The target was a TIGR02450 family Trp-rich protein from Cyanophyceae. The site the antibody faced combined a patch of aromatic and aliphatic side chains, several of them on strands, with a lysine-bearing helix and an acidic loop.

Target sequence: MARKQKFPHLVGSKWTACQKIDGWRHFQVVNRKNKGNWVFAEIVAACDPEVRLWINAKLLKDQEIWAAGWQSLQEQELSRV

The binder was an antibody Fv with a heavy chain (HC) and a light chain (LC), each numbered sequentially as shown.

Starting design: VH: EVQLQQSGPVLVKPGASVKISCKASGYTISDFFMHWVRQSNGKSLEWIGRIYPELRVISYKHNFKDKASLTVDKSSSTAYMELHSLTSEDSAVYYCARDDFDYWGQGTTLTVSS VL: QAVVTQESALTTSPGETVTLTCRSSTGAVTTSNYPNWVQEKPDHLFTGLIAGTSNRLPGVPARFSGSLIGDKAALTITGAQTEDEAIYFCALYYNGPHVFGGGTKLTVL

Folding the sequences together gives this model.
């Protein structure tokens, strides 16, 4: 049996997109669901609840796409190496 | 079962463009990255790029960013790679592969003749 | 740019344990490189084996395992079988691009 994807504390977690998504950088996970062995997260823009989408939660671990927490532009620039 | 079915072989002249398709079945195409990889001379594999349509995230290897254009049509469950300004050096077998490189298409042979 | 290096060829026998390695020109391979292993059988039949260092993909026989050994990623086949004769590629992730190794031709005699 393939190992099930695990993401503790996914719901409620906060993320900063490295490139704007639909005009926004700051997102929060508000829901999760399983599809087979995969976990999906519903992310919502912090300042616009109409901007929401489901993504595979594995993408949140990809540092080219996401940084953990809601970072300022200055913080995000400093964390890029 | 997951299957990736690619379009058939292509023979074109230098300077042409081609569009290779990769139809996904057995899963929702927008749930995963789709990678494109080419194999030249029957051995070496070269990663071209990847696309995650839900986020509009597309990444290319640097030398392919002006050569390849990746798209996905969710309604037909089909990923596409368009290759531009072809030369004989682009002759290869091209593959789509789902993220984690777990499932691969059967390959599309591209021949660019003089 | 990074170069990923694999043994060009290895020979083993049925029932033996064989380990294939995957080295990065940039330094030690870590879990951040998300090592993937792929099998190519005749007529361009590609199948994923291992994702993310050690995660065996669905349907892959238990004799295949992935790990980090020293500074390299490794694919170990415990109790090789004749149908395991194939070319094995690794791929490493470098925060954007993926880079494939040159492939290891495994012969099982």
């Amino acid at each position: 049996m393939a190992r099930k994807q695990k993401f503790p504390h996914l719901v409620g977690s906060k993320w900063t997109a490295c490139q704007k998504i639909d005009g926004w950088r700051h997102f929060q996970v508000v829901n999760r669901k399983n599809k087979g062995n995969w976990v999906f997260a519903e992310i919502v823009a912090a300042c616009d609840p109409e901007v929401r989408l489901w993504i595979n939660a594995k993408l949140l671990k990809d540092q080219e796409i996401w940084a953990a927490g809601w970072q300022s532009l200055q913080e995000q620039e400093l964390s890029r190496v | 079962e997951v299957q990736l079915q690619q379009s058939g072989p292509v023979l074109v002249k230098p300077g042409a463009s081609v569009k290779i398709s990769c139809k996904a079945s057995g899963y929702t195409i927008s749930d995963f990255f789709m990678h494109w990889v080419r194999q030249s001379n029957g051995k070496s594999l070269e990663w071209i790029g990847r696309i995650y349509p839900e986020l509009r995230v597309i990444s290319y290897k640097h030398n392919f960013k002006d050569k390849a254009s990746l798209t996905v049509d969710k309604s037909s469950s089909t990923a596409y790679m368009e290759l531009h300004s072809l030369t004989s050096e682009d002759s290869a077998v091209y593959y789509c592969a789902r993220d984690d490189f777990d499932y691969w298409g059967q390959g599309t042979t591209l021949t660019v003749s003089s | 740019q990074a170069v990923v290096t694999q043994e060009s060829a290895l020979t083993t026998s049925p029932g033996e344990t064989v380990t294939l390695t995957c080295r990065s020109s940039t330094g030690a391979v870590t879990t951040s490189n998300y090592p993937n292993w792929v099998q190519e059988k005749p007529d361009h039949l590609f199948t994923g084996l291992i994702a993310g260092t050690s995660n065996r993909l669905p349907g892959v026989p238990a004799r295949f395992s992935g790990s980090l050994i020293g500074d390299k990623a490794a694919l170990t086949i415990t109790g090789a079988q004749t149908e395991d004769e194939a070319i094995y590629f690794c791929a490493l992730y470098y925060n954007g691009p993926h880079v494939f190794g040159g492939g290891t031709k495994l012969t099982v005699l």

All structures and changes in binding described here were computed, and none was checked by experiment.

In the starting model, HC Phe32 lay against target Trp38, while HC Phe33, Tyr52, Leu55 and Val57 together covered target Ile21, Leu53, Ile55, Leu59 and Ile65. Salt bridges joined HC Asp31 to target Lys35, HC Arg50 to target Asp62, and HC Asp99 and Asp100 to target Lys58. LC Tyr93 also hydrogen-bonded to target Asp62. Each mutant was built on, and compared with, the best design so far, called the incumbent.

## Mutant 1

LC N95R left predicted binding about the same. In CDR-L3, the asparagine had only grazed target Glu64. The longer arginine reached target Gln63 and hydrogen-bonded to its backbone, but also brought a positive charge near target Arg80. Repulsion may have offset the new bond, and the edit was not kept.

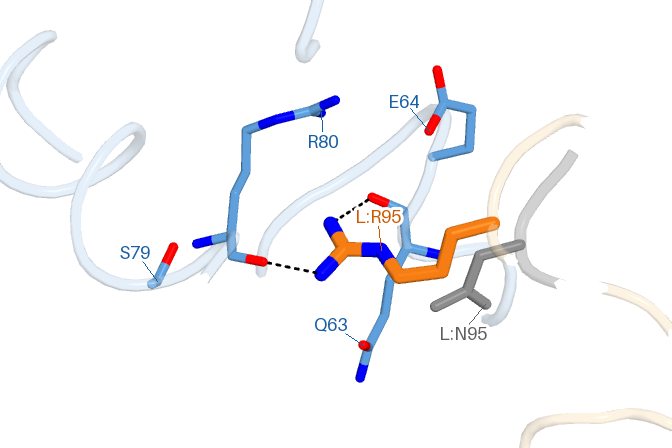
LC N95R near target Gln63, Glu64 and Arg80, with the old side chain gray, the new one orange and target residues blue. Only one of the repeated predictions is pictured each time, with dashes for its possible hydrogen bonds; the description keeps to bonds found in a majority of the models.

## Mutant 2

HC E54K/LC Y93H was a poorer predicted binder. HC Lys54 settled against target Leu53 and bonded to the backbone of target Trp54, both of which the glutamate had merely skimmed. HC Ser59 and LC Tyr34 also gained contacts. However, LC His93 lost the tyrosine's hydrogen bond and packing with target Asp62. The shorter ring's poor reach may have outweighed the gains, though the edits were not separated.

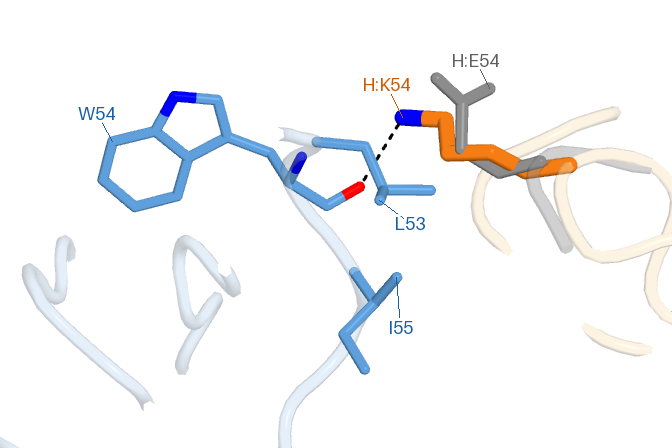
HC E54K beside target Leu53, Trp54 and Ile55.

## Mutant 3

HC R50F/S59D/D99T with LC Y93R produced a large predicted loss. The complex could not be modelled reliably, so only the old contacts offer clues. The edits removed the salt bridges from HC Arg50 to target Asp62 and from HC Asp99 to target Lys58, and replaced LC Tyr93, another partner of that target aspartate. No single edit can be blamed.

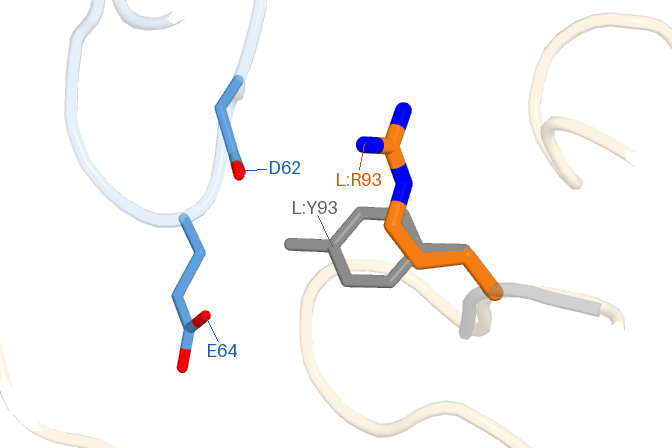
LC Y93R, laid onto the earlier design's pose, near target Asp62 and Glu64.

## Mutant 4

HC Y52L/S59Y with LC Y34D/R56I was predicted to bind far more weakly, and its placement on the target was uncertain. Of the replaced residues, only HC Tyr52 had been closely engaged, resting on target Ile55 and Leu59 and bonding to the backbone of target Asn56. Leucine has no hydroxyl to offer, which plausibly contributed.

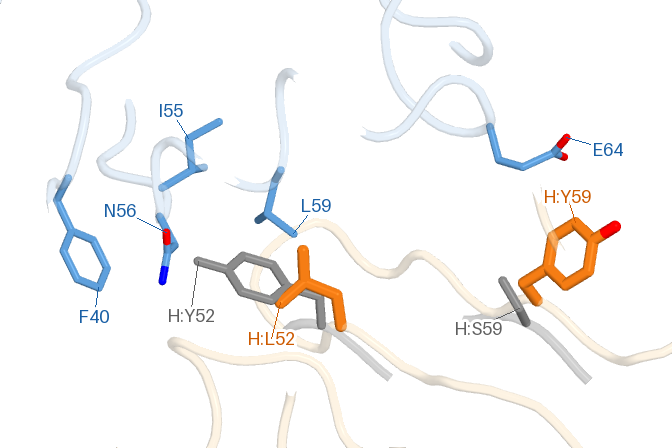
HC Y52L/S59Y with target Ile55, Asn56, Leu59 and Glu64.

## Mutant 5

HC E54V made no appreciable difference in silico. Valine gave CDR-H2 a hydrophobic contact with target Leu53, where the glutamate had made only glancing contact. The acid therefore seemed dispensable and the added packing of little value by itself. The starting design remained the incumbent.

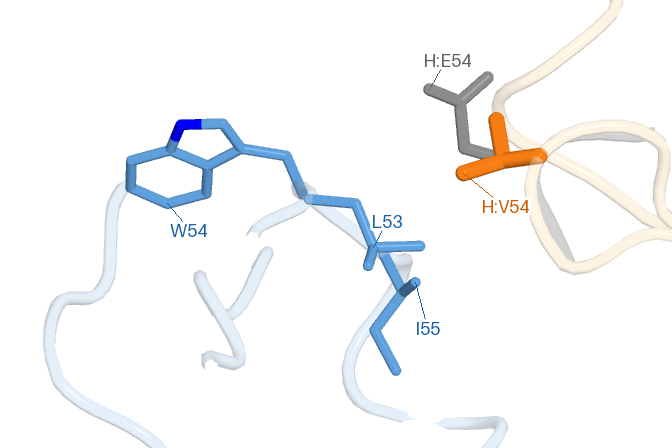
HC E54V next to target Leu53, Trp54 and Ile55.

## Mutant 6

HC T28L/D31E/E54Q/D100S was predicted to impair binding severely. No dependable structure emerged. Serine could not replace the salt bridge from HC Asp100 to target Lys58. Glutamate preserved the charge of HC Asp31, but its extra length may have disturbed a close fit with target Lys35, Phe40 and Asn56. The other two positions had been peripheral.

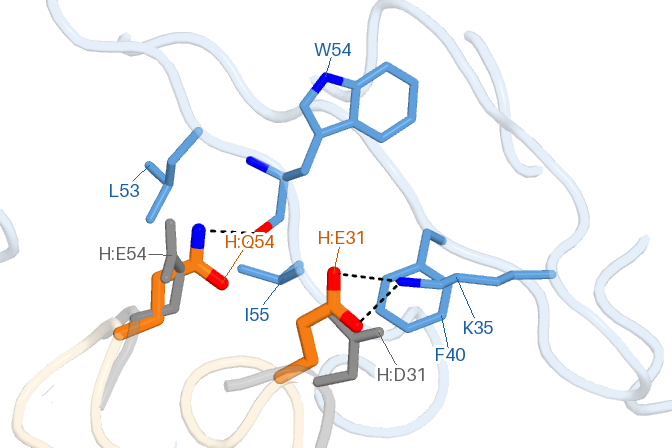
HC D31E/E54Q with target Lys35, Phe40, Leu53 and Trp54.

## Mutant 7

HC T28P/D31N with LC Y34V/G96R greatly underperformed in silico and yielded no trustworthy binding geometry. Asparagine lacks the charge that had paired HC Asp31 with target Lys35, and proline might have reshaped CDR-H1. The replaced LC residues had only brushed the target, although their edits could also have mattered.

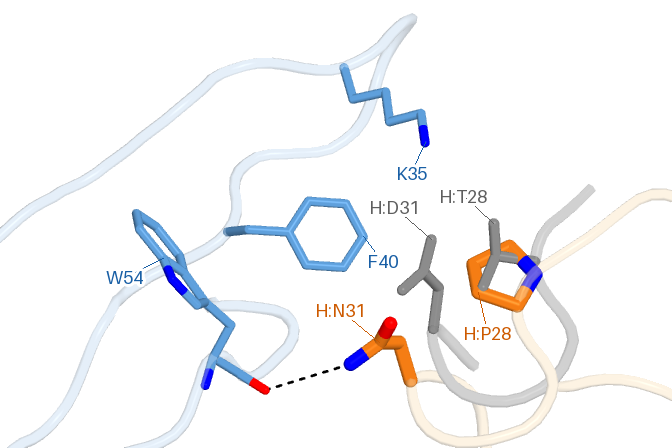
HC T28P/D31N near target Lys35, Phe40 and Trp54.

## Mutant 8

LC P58S was essentially neutral for predicted binding and was set aside. The CDR-L2 proline had rested on target Ala2, whereas serine scarcely reached target Met1. Meanwhile, target Arg3 gained a salt bridge with HC Asp100 and contact with LC Asn55. The target's N-terminus apparently could trade one arrangement for another at little cost.

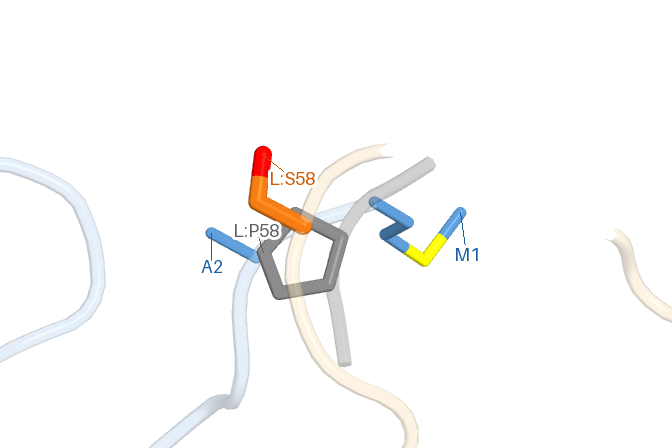
LC P58S beside target Met1 and Ala2.

## Mutant 9

HC F32Y/Y52H with LC N55G/Y93L was a much poorer predicted binder. Its contacts could not be assigned with confidence. Three engaged aromatics had changed together: HC Phe32 at target Trp38, HC Tyr52 at target Ile55, Asn56 and Leu59, and LC Tyr93 at target Asp62. Altering their shapes and hydrogen-bonding groups probably unsettled several parts of the interface.

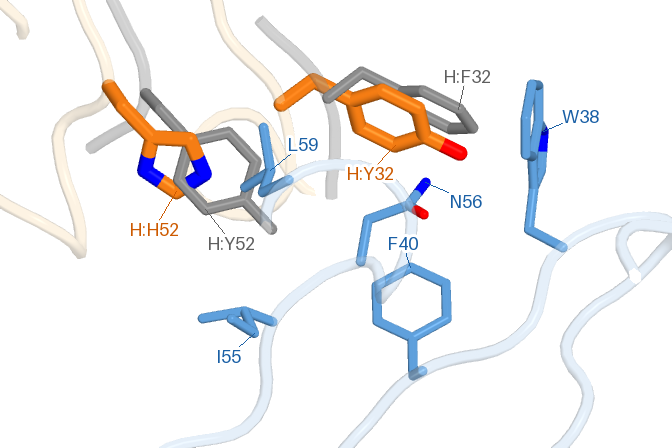
HC F32Y/Y52H among target Trp38, Phe40, Ile55, Asn56 and Leu59.

## Mutant 10

HC E54V/L55I/D99M with LC N95R was predicted to bind more tightly and became the incumbent. In CDR-H3, HC Met99 exchanged a salt bridge with target Lys58 for packing against target Trp38, whose broad ring suits a flexible, nonpolar partner. Target Lys58 in turn gained a hydrogen bond and packing from LC Tyr34.

HC Ile55 retained target Ile21 and Leu59 but gave up target Leu53 and Ile55, and HC Val54 touched that strand only lightly. LC Arg95 bonded to the backbone of target Gln63 and lay against target Glu64 and Arg80. Because HC E54V and LC N95R had each been neutral alone, the gain presumably came from the other edits or from the combination.

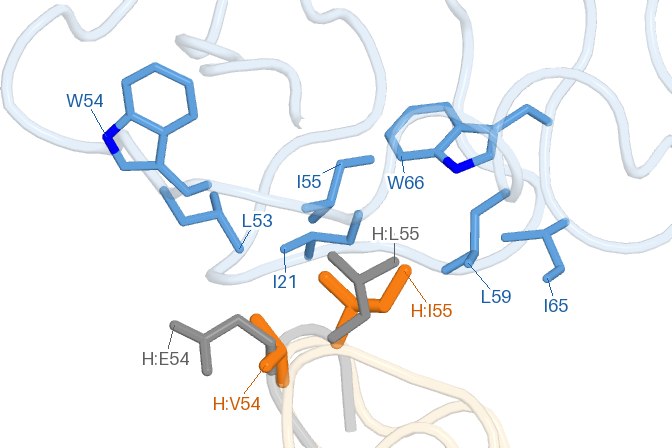
HC E54V/L55I with target Ile21, Leu53, Trp54, Ile55 and Leu59.

## Mutant 11

HC R98Q/LC G96D brought a predicted loss. The new LC aspartate pressed against target Glu64, placing like charges together where glycine had hardly made contact. HC Gln98 lost the arginine's faint touch on target Trp38, and packing disappeared between HC Ile55 and target Leu59 and between LC Tyr34 and target Lys58. Repulsion at the acidic loop is a reasonable explanation, but the HC edit may share responsibility.

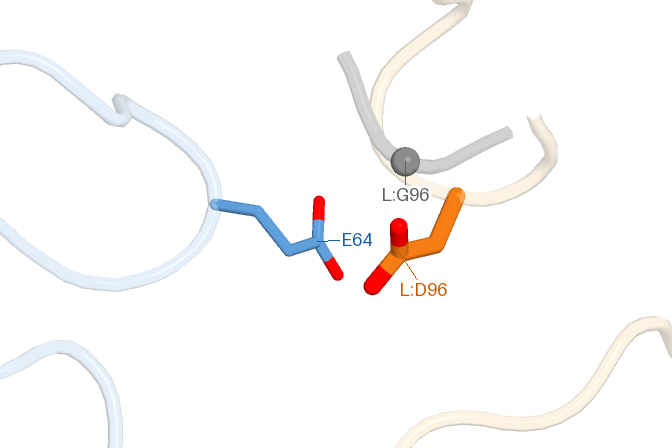
LC G96D next to target Glu64.

## Mutant 12

HC F32M/V54L/M99F with LC R56W underperformed the incumbent by a wide margin in silico. HC Met32 still met target Trp38, but HC Phe99 lay on target Lys58 instead of that tryptophan, and LC Tyr34 lost its packing on the lysine. HC Ile55 also left target Leu59, and LC Arg95 lost its backbone bond to target Gln63. The rigid phenyl ring may have fitted less well than methionine, and new packing between LC Trp56 and target Arg3 did not compensate.

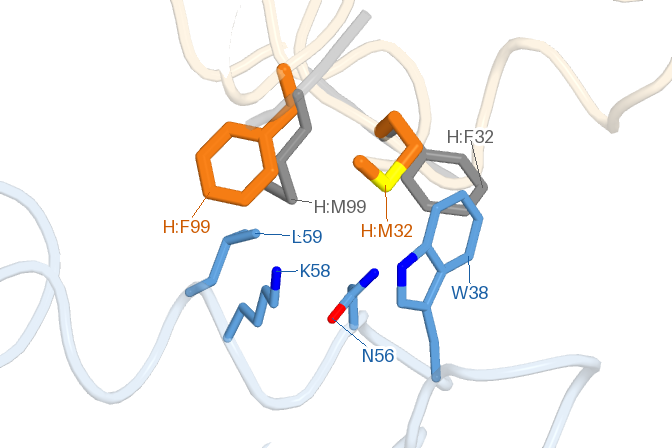
HC F32M/M99F with target Trp38, Asn56, Lys58 and Leu59.

## Mutant 13

HC F32Y with LC Y34W/Y93N/G96Y was predicted to bind much more weakly. The model settled on no reliable arrangement. The edits replaced both LC tyrosines that had hydrogen-bonded to target Lys58 and Asp62, and added bulk near target Trp38 and Glu64. Lost bonds, crowding or both could account for the result.

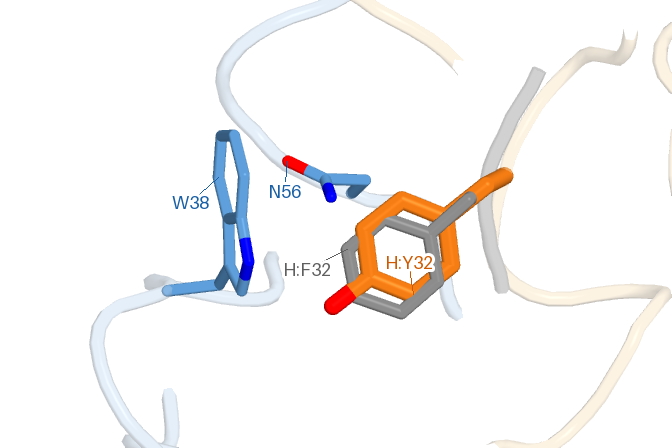
HC F32Y near target Trp38 and Asn56.

## Mutant 14

HC D102E/LC N55H roughly matched the incumbent in silico and was not adopted. LC His55 added target Ala2 to the asparagine's contact with target Arg3, while HC Glu102 stayed marginal. HC Met99 shifted from target Trp38 to Asn56, and LC Tyr34 from target Lys58 to the backbone of target Lys61. These exchanges appeared to balance out.

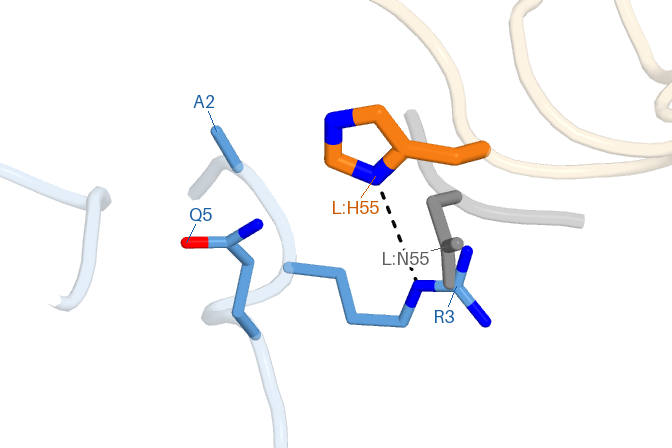
LC N55H beside target Ala2, Arg3 and Gln5.

## Mutant 15

LC P97V gave a predicted gain and was carried forward. Neither proline nor valine made a persistent contact with the target. Elsewhere, LC Tyr34 moved from target Lys58 to bond with the backbone of target Lys61, and LC Arg95 lost its backbone bond to target Gln63. The contacts do not explain the improvement, although removing proline might have let CDR-L3 adopt a more suitable shape.

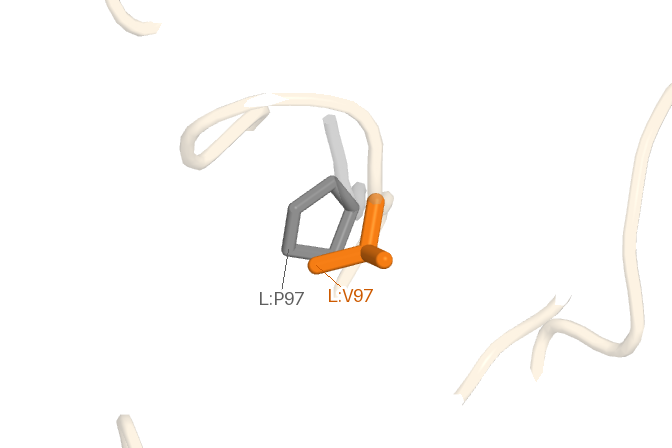
LC P97V, with no target residue close enough to be drawn.

## Mutant 16

LC Y93N caused a large predicted loss. Tyrosine had hydrogen-bonded to target Asp62 and lain against both that residue and target Glu64, whereas asparagine made no lasting contact. LC Arg95 also lost a salt bridge to target Glu64, and LC Tyr34 returned to target Lys58. This single edit isolated the importance of LC Tyr93, suggesting that a polar group needs the ring's reach and surface to engage the acidic loop.

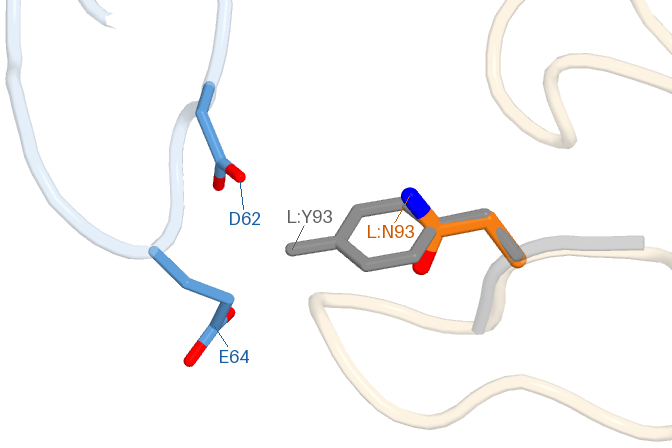
LC Y93N with target Asp62 and Glu64.

## Mutant 17

HC Y52H/LC Y34F was predicted to impair binding. HC His52 kept target Leu59 but lost the tyrosine's contacts with target Ile55 and Asn56, including the backbone hydrogen bond. HC Asp31 lost its own bond to target Asn56 too. LC Phe34 touched target Lys61 but, lacking a hydroxyl, could not bond to its backbone. Either tyrosine's removal could have been costly.

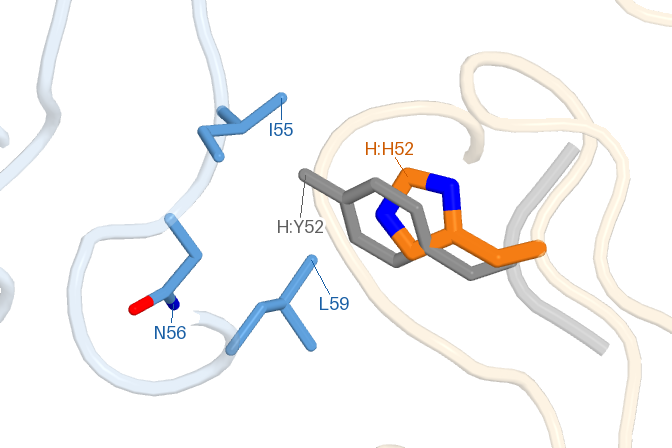
HC Y52H beside target Ile55, Asn56 and Leu59.

## Mutant 18

HC V57Y/LC R56F outperformed the incumbent in silico and replaced it. HC Tyr57 rested on target Ile65, as valine had, while LC Phe56 lost the arginine's slight contact with the target's N-terminus. Along CDR-H2, HC Arg56 gained a salt bridge with target Asp22 and HC Val54 met target Leu53, although HC Ile55 released target Leu53 and Leu59. The larger ring may have repositioned this loop favorably, but neither edit was tested alone.

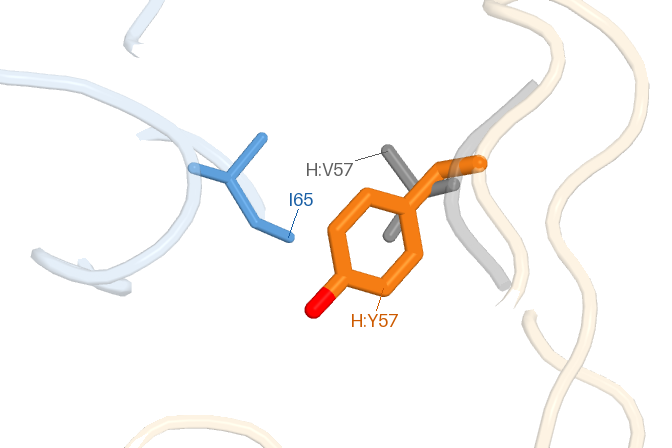
HC V57Y next to target Ile65.

## The final design

Mutant 18 was the overall best and a far better predicted binder than the starting design, with a confidently modelled interface. It carried HC E54V/L55I/V57Y/D99M and LC R56F/N95R/P97V.

Final design: VH: EVQLQQSGPVLVKPGASVKISCKASGYTISDFFMHWVRQSNGKSLEWIGRIYPVIRYISYKHNFKDKASLTVDKSSSTAYMELHSLTSEDSAVYYCARMDFDYWGQGTTLTVSS VL: QAVVTQESALTTSPGETVTLTCRSSTGAVTTSNYPNWVQEKPDHLFTGLIAGTSNFLPGVPARFSGSLIGDKAALTITGAQTEDEAIYFCALYYRGVHVFGGGTKLTVL

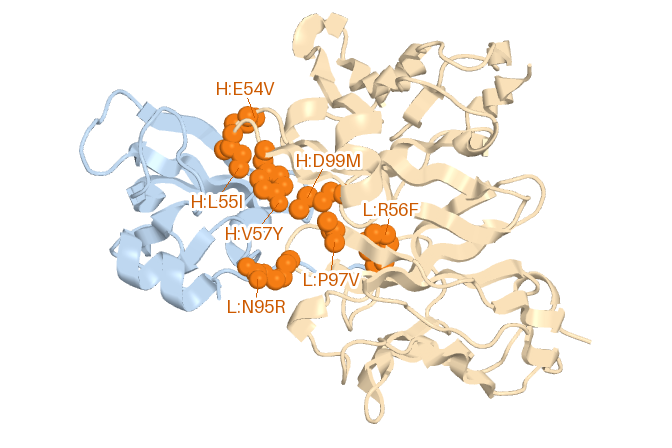
The whole final complex, with the target pale blue, the binder pale orange and side chains that differ from the start as orange spheres.

## What this target wants

The predictions favored aromatic and aliphatic side chains over the target's hydrophobic patch: HC Phe32 on target Trp38, HC Phe33 and Tyr52 around target Leu59, HC Tyr57 on target Ile65, and the branched HC Val54 and Ile55 on target Leu53 and Ile21. HC Tyr52 also supplied a hydrogen bond to the target backbone. Flexible HC Met99 ended up against target Asn56, Lys58 and Leu59.

Around that patch, the favored designs matched charges, pairing HC Asp31 and Asp100 with target Lys35 and Lys58, HC Arg50 and Arg56 with target Asp62 and Asp22, and LC Arg95 with target Glu64. LC Tyr34 offered a hydroxyl to the helix. The clearest single-edit evidence supported tyrosine at LC position 93, facing target Asp62, and valine over proline at LC position 97, outside direct contact.

The predictions disfavored shortening LC Tyr93. With less certainty, since those edits came in groups, they also disfavored replacing HC Tyr52, disturbing the salt bridges of HC Asp31, Arg50 or Asp100, putting a rigid ring at HC position 99, and placing an acid beside target Glu64.